Scientist: The target is a DUF3467 domain-containing protein from Actinomycetes: MPESQIAGVHADLVGVWHTPDSFVMDFSALAEPPQLHQESGQDIVMQHAQIVARVRIPPSQVFEIMKALEQQLSAWERETGQGAPPATDL

The starting nanobody, numbered sequentially along its chain, is: QVQLQESGGGLVQTGGSLRLSCKASGRTDGITYDAWSRQAPGKQREFVASINVGTSRTYYSGSVKGRFTVSRDNAKETVYLQMNDLKPEDSAVYYCAAHVFEYGDDSITLYIYWGRGTQVTVSS

Folding the sequences together gives this model.
Amino acid sequence: MPESQIAGVHADLVGVWHTPDSFVMDFSALAEPPQLHQESGQDIVMQHAQIVARVRIPPSQVFEIMKALEQQLSAWERETGQGAPPATDL
Amino acid sequence: QVQLQESGGGLVQTGGSLRLSCKASGRTDGITYDAWSRQAPGKQREFVASINVGTSRTYYSGSVKGRFTVSRDNAKETVYLQMNDLKPEDSAVYYCAAHVFEYGDDSITLYIYWGRGTQVTVSS
Repeated sequence: MPESQIAGVHADLVGVWHTPDSFVMDFSALAEPPQLHQESGQDIVMQHAQIVARVRIPPSQVFEIMKALEQQLSAWERETGQGAPPATDL
Repeated sequence: QVQLQESGGGLVQTGGSLRLSCKASGRTDGITYDAWSRQAPGKQREFVASINVGTSRTYYSGSVKGRFTVSRDNAKETVYLQMNDLKPEDSAVYYCAAHVFEYGDDSITLYIYWGRGTQVTVSS
């Protein structure tokens, strides 16, 4: 990994999609403050995020990634006594 | 657009139970995540519970874990919050929210649709 990238990149959310040959994870960071709109008396919060890292993975690794995340999430929940934190709560 | 309507709030004694419902209508096929939050007077809105639509995996705040259960009936587009062993500190307006992701070429937009809320009051 290049020296300038060792610290990593901040991401607030991830989008996942696939082609026949690969899975793609688009890690994204909020590009602007959340926007509140009101339509028909209902609050709608819009959060626009720009892709900061795109990771292409082979289909054979998807299950391994899911297992690793589940293991770390379970450990984190036990250590903190919490469920997963809310993505946003405005 | 997605519209959300909560129901099932009311007055209940300490130790009692309530079940909240949140019915989604409109363009609901994009909803990936439903959540319950609550706000007591003079306090910030706080996360209560959530459920992933596709996997049914659930998450709870520490203050409600073990007492509240979130579930979803996908055919009815309805998410529920079963609240047991209620305490006065659970008194709040409860809001449901639905998350919809929209993908662009180099961006992701998250839309969070909020319901109007339902009052839960737990008496001593």

How does it sit?

Colleague: Its CDR3 runs alongside a target strand, with binder Asp106, Ile108, Leu110, Ile112 and framework Trp114 pairing backbone to backbone with target Ile51, Ala49, Gln47, Val45 and Asp43. Binder Phe47 and Tyr59 meet the target's tail at Pro86 and Ala84. Every structure and outcome here is computed, with nothing measured.

Scientist: Would I108T+T109Q be preferred over the starting design?

Colleague: No, the start is predicted to bind better. Binder position 108 keeps its backbone pairing but leaves target Leu13, while Gln109 trades contact with target Met46 for a hydrogen bond to target Gln47. The lost nonpolar contact may outweigh that bond.

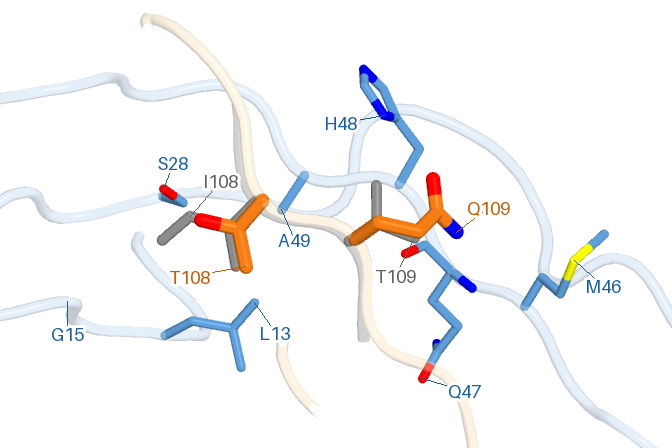
I108T+T109Q near target Leu13, Met46, Gln47 and His48, with old side chains gray, new ones orange and target residues blue. These views use one predicted model apiece and draw its polar contacts as dashes; a bond that most other predictions lack is treated as absent in the text.

Scientist: Is F101Y+D105E+I108V+L110I a favourable change?

Colleague: It is predicted to be neutral, so the start remains the incumbent. Binder Val108 lets go of target Leu13, but Ile110 reaches it, perhaps compensating. Binder positions 101 and 105 contribute little contact either way.

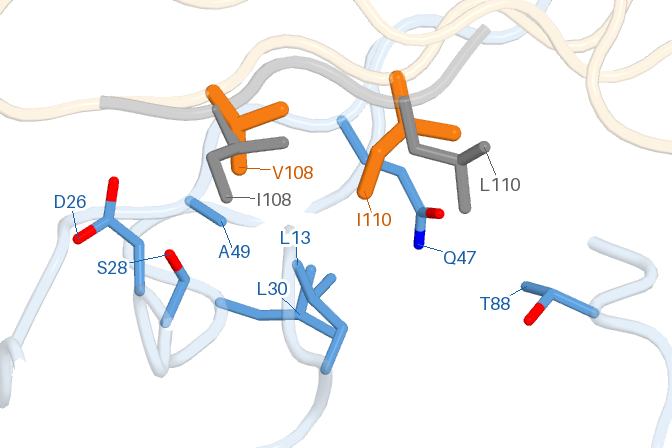
I108V+L110I beside target Leu13, Gln47 and Ala49.

Scientist: Explain what Y59L+F101V+I108F+Y111F does to binding.

Colleague: It impairs predicted binding. Binder Tyr59, Ile108 and Tyr111 lie against target Ala84, Leu13 and Met46 in the incumbent, but the variant has no reliable placement, so contacts cannot identify a culprit.

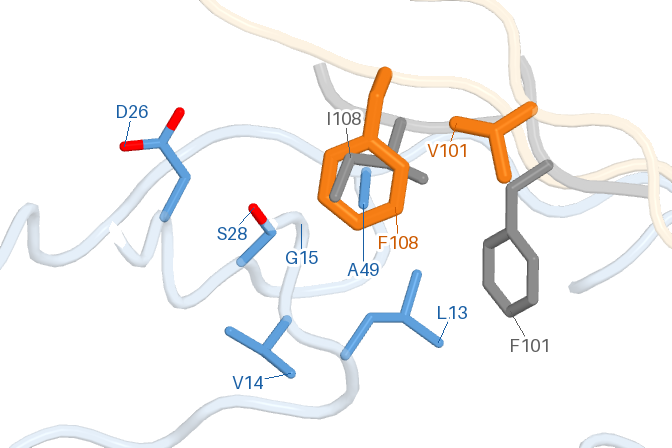
I108F+F101V near target Leu13, Val14 and Gly15.

Scientist: Would R57Q+F101P+Y111R+Y113F beat the incumbent?

Colleague: No, the incumbent is expected to bind better, and this variant's position is uncertain. Arginine replaces the binder ring covering target Met46, and proline restricts CDR3's backbone. Either might hurt.

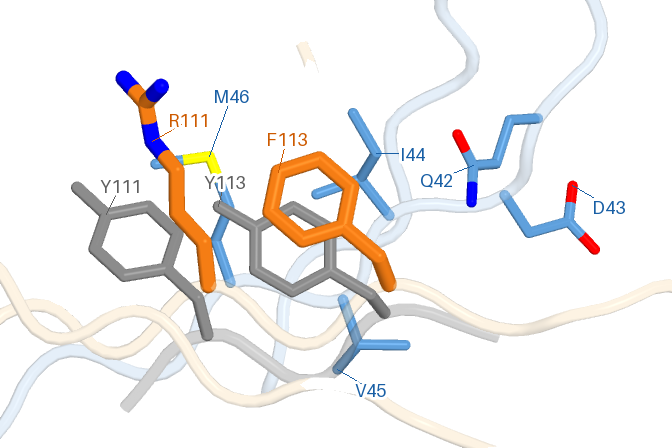
Y113F+Y111R beside target Ile44 and Met46.

Scientist: Is S107R+Y113R favourable?

Colleague: No, it is predicted to be unfavourable, with no dependable binding geometry. Binder Ser107 only skims the strand, whereas Tyr113 rests against target Ile44, a plausibly poor neighbour for charged arginine.

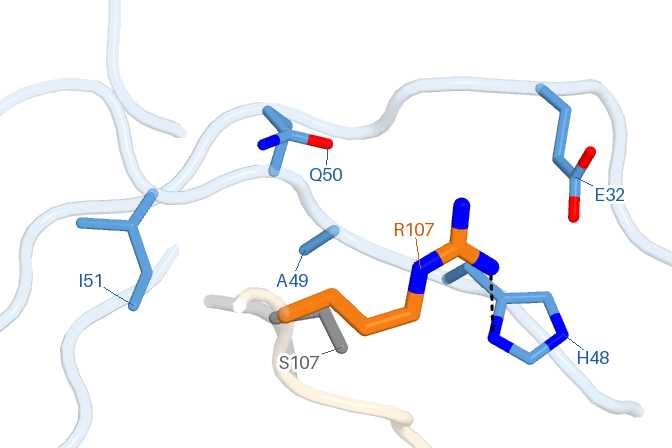
S107R near target His48, Gln50 and Ile51.

Scientist: What does I108V+I112T do?

Colleague: It leaves predicted binding about unchanged, and the incumbent stays. The smaller binder side chains lose touch with target Leu13 and Val45, but the backbone bonds survive. Valine and threonine both suit strands, which may explain the tolerance.

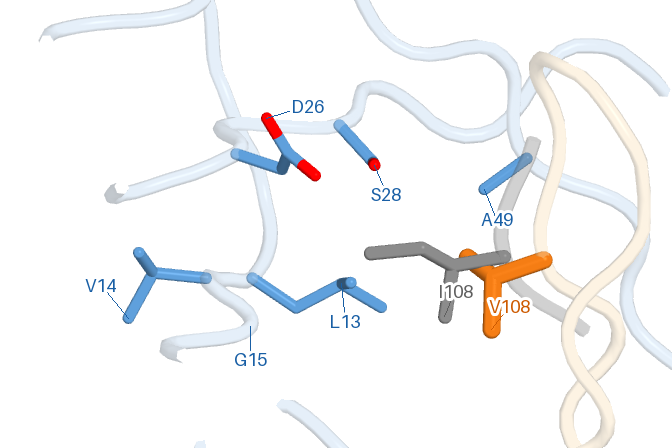
I108V beside target Leu13 and Ala49.

Scientist: Would R57Y+I108V+L110I+I112T be preferred?

Colleague: Yes, it is predicted to bind better and becomes the incumbent. Strand pairing holds despite the same side-chain losses at binder positions 108 and 112. Binder Ile110 adds contact with target Thr88, and Tyr59 gains a hydrogen bond to target Ala84's backbone. R57Y is the only mutation absent from the neutral steps, but Tyr57 makes no persistent contact here, so credit is uncertain.

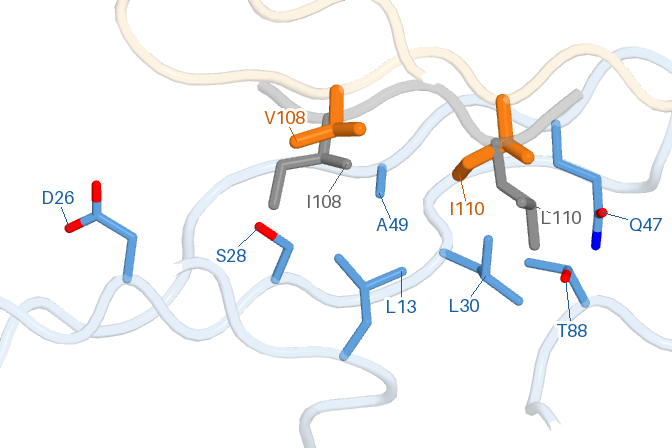
I108V+L110I near target Leu13, Gln47 and Thr88.

Scientist: Is D106F+V108M a favourable change?

Colleague: No, the prediction is unfavourable. Both binder positions stay paired and Met108 reaches target Leu13, but binder Phe47 and Tyr59 lose target Pro86 and Gly83. A looser hold on the tail may be the cost.

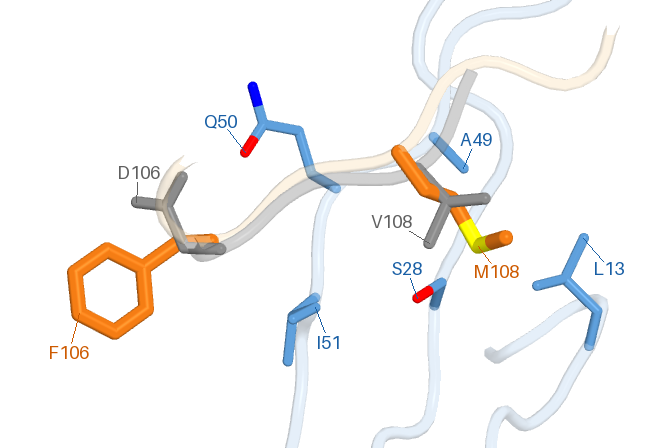
V108M+D106F beside target Leu13, Ala49 and Ile51.

Scientist: Explain the effect of H99I+Y111W.

Colleague: It enhances predicted binding, giving a new incumbent. Binder Trp111 spans target Ile44 and Met46, where tyrosine covered only Met46. Binder position 99 switches from target Thr88 to Leu90, which also nestles against binder Ala35 and Phe47 while its backbone bonds to binder Ser37. Binder Tyr59 loses its hydrogen bond to target Ala84, but a nonpolar pocket for the terminal leucine plausibly repays that.

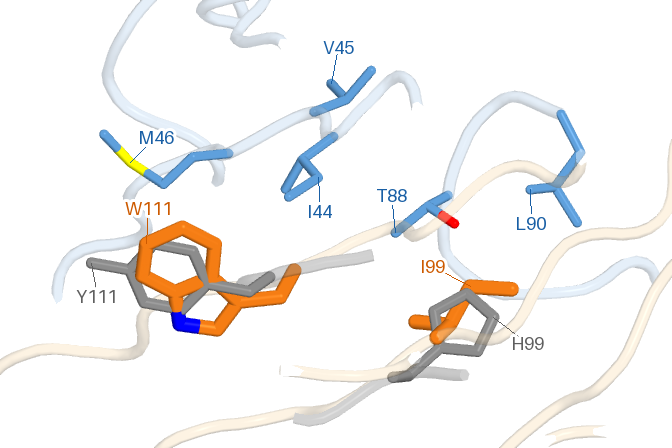
Y111W+H99I near target Ile44, Met46, Thr88 and Leu90.

Scientist: Would G30S+W111Y be preferred over the incumbent?

Colleague: No, neither is predicted to bind better. Binder position 30 stays off the interface, while Tyr111 gives up target Ile44 and Thr109 loses target Met46. That tolerance suggests H99I mattered more in the previous step.

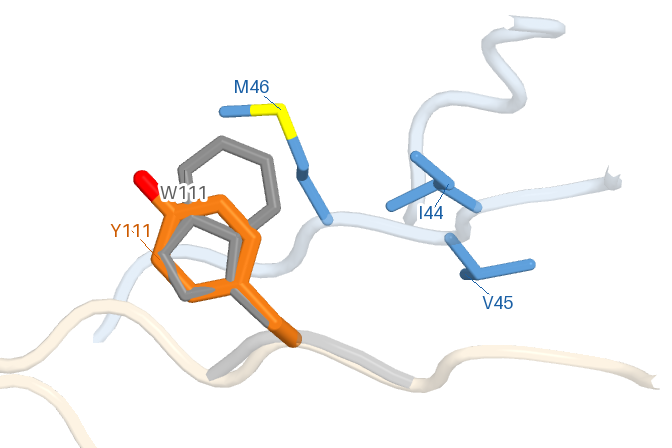
W111Y beside target Ile44 and Met46.

Scientist: Is Y57Q+Y59F+D105W+S107D favourable?

Colleague: No, it is modelled as unfavourable. In this incumbent, binder Tyr57 hydrogen-bonds to target Glu77 and Ala84's backbone, and Tyr59 lines target Gly83 through Pro86. Gln57 disengages and Phe59 keeps only target Pro85. Binder Trp105 retains a backbone bond to target Arg54, and Asp107 takes over from Thr109 in bonding to target His48, apparently without offsetting those losses.

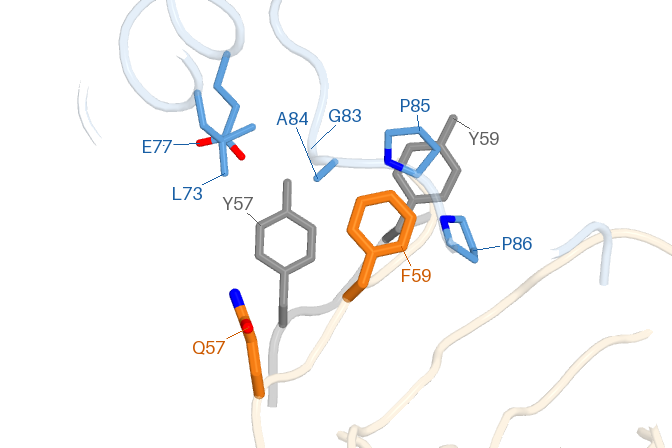
Y59F+Y57Q near target Glu77 and Gly83 through Pro86.

Scientist: What does D105E+W111Y do to binding?

Colleague: Predicted binding is essentially unchanged. Binder position 105 bonds to target Arg54 through its backbone, which glutamate does equally well. Tyr111 still covers target Met46, though not Ile44.

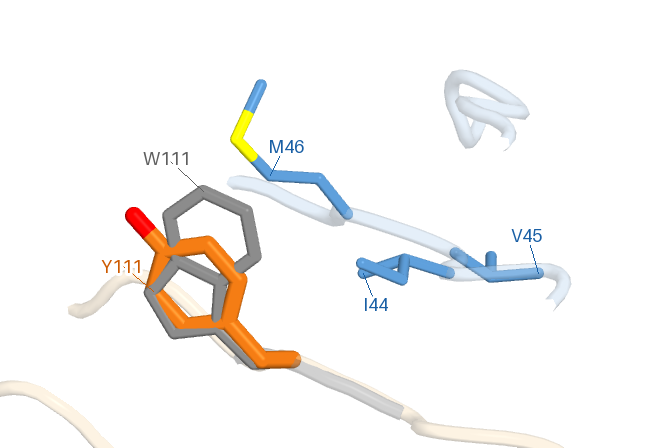
W111Y next to target Ile44, Val45 and Met46.

Scientist: Would Y57F+Y59L+V108Q+T109H be preferred?

Colleague: No, the incumbent is predicted to bind far better. Binder Phe57 lacks the hydroxyl for target Glu77, and Leu59 holds only target Ala84. Polar Gln108 loses the contact Val108 now makes with target Leu13, and His109 drops the hydrogen bond to target His48. Binder Ser37 also releases target Leu90. Weakening strand and tail together may explain the large drop.

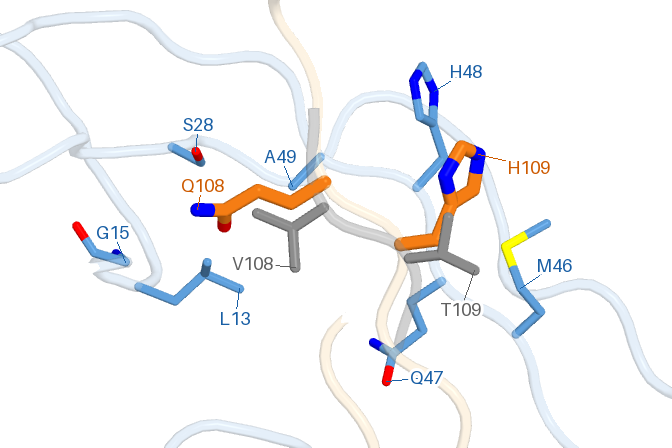
V108Q+T109H near target Leu13, Met46 and His48.

Scientist: Is D34E+G54A+D105E+W111Y favourable?

Colleague: The prediction is neutral. Binder positions 34 and 54 have no lasting target contact before or after. Glu105 loses the bond to target Arg54, and contacts thin around target Gln42, Ile44 and Met46, seemingly at little cost.

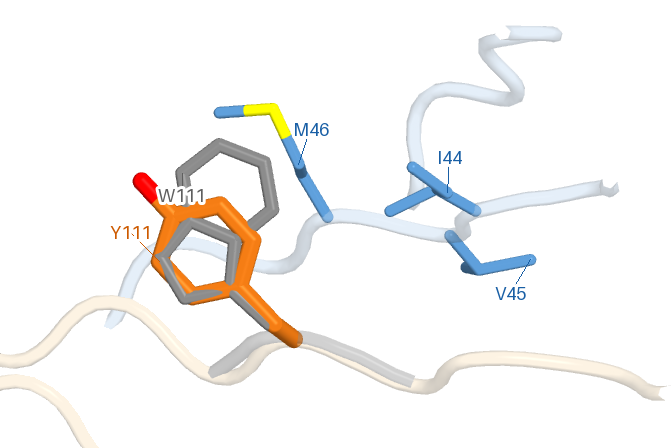
W111Y alongside target Ile44 and Met46.

Scientist: Explain what Y33D+Y57T+Y59F+D105Y does.

Colleague: It weakens predicted binding. Binder Asp33 loses tyrosine's contact with target Pro86, Thr57 leaves target Glu77 and Ala84, and Phe59 merely grazes Ala84. Tyr105 no longer bonds to target Arg54. Rings stack well against proline, so stripping the tyrosines around the tail is a likely cause.

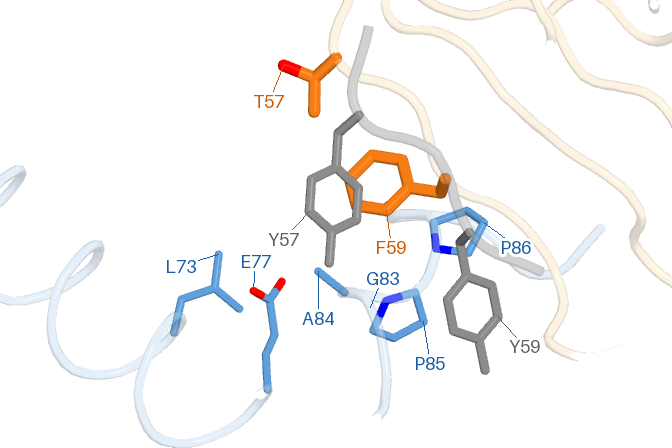
Y59F+Y57T near target Glu77, Ala84 and Pro86.

Scientist: Would I99W+T112V beat the incumbent?

Colleague: No, they are expected to bind about equally. Binder Val112 keeps the pairing with target Val45. Trp99 touches target Thr88 as well as Leu90, while binder Ala35 and Ser37 lose Leu90, so gains and losses may cancel.

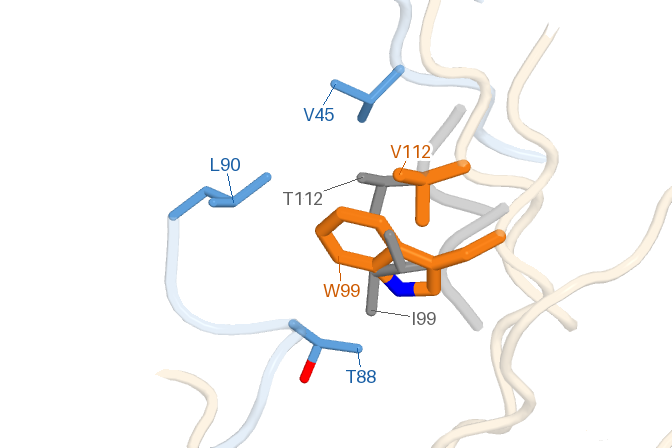
T112V+I99W near target Val45, Thr88 and Leu90.

Scientist: Is Y33W+Y59F+A97P+Y113W a favourable change?

Colleague: No, it is predicted to be unfavourable. The binder shifts position. Its Trp113 still meets target Ile44, but Trp33, Phe59 and Pro97 make no sustained contact, and the pocket releases target Leu90. Proline may distort the base of CDR3, though nothing isolates it.

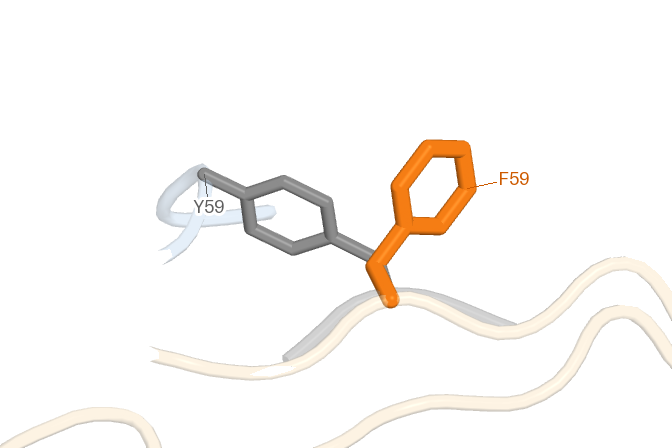
Y59F with the old binder laid onto the new pose, where no target residue is close enough to be drawn.

Scientist: Which design comes out best overall?

Colleague: The incumbent from step nine, carrying R57Y+H99I+I108V+L110I+Y111W+I112T. It is predicted to bind far better than the start, with moderate confidence in its interface.

Its sequence is: QVQLQESGGGLVQTGGSLRLSCKASGRTDGITYDAWSRQAPGKQREFVASINVGTSYTYYSGSVKGRFTVSRDNAKETVYLQMNDLKPEDSAVYYCAAIVFEYGDDSVTIWTYWGRGTQVTVSS

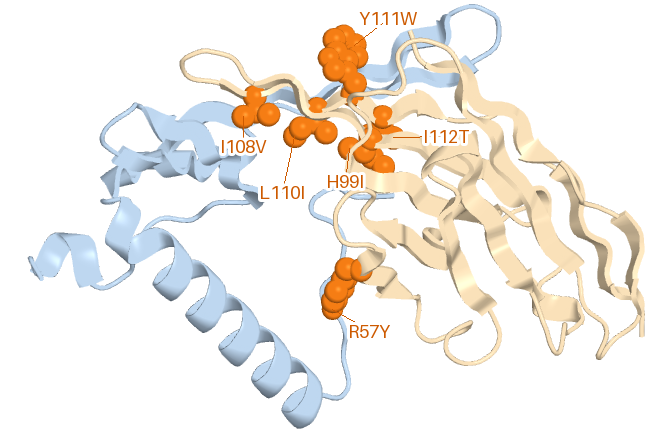
The final complex, with the target pale blue, the binder pale orange and side chains that differ from the start as orange spheres.

Scientist: What does this target want from a binder?

Colleague: The predictions favour a binder strand, from position 106 to 114, pairing with target Asp43 through Ile51. Along it they favour valine or isoleucine at 108 and leucine or isoleucine at 110 near target Leu13, threonine at 109 for target His48, tyrosine or tryptophan at 111 over target Met46, and tyrosine at 113 against target Ile44. Position 112 accepts isoleucine, threonine or valine.

They also favour holding the target's tail, with binder tyrosines at 33, 57 and 59 around target Glu77 and Gly83 through Pro86, and isoleucine or tryptophan at binder position 99 joining Phe47 against target Leu90.

They argue against replacing those tyrosines, polar or bulky residues at 108, arginine at 111 or 113, and proline in CDR3. Those mutations all came in combinations, so their individual costs remain inferences.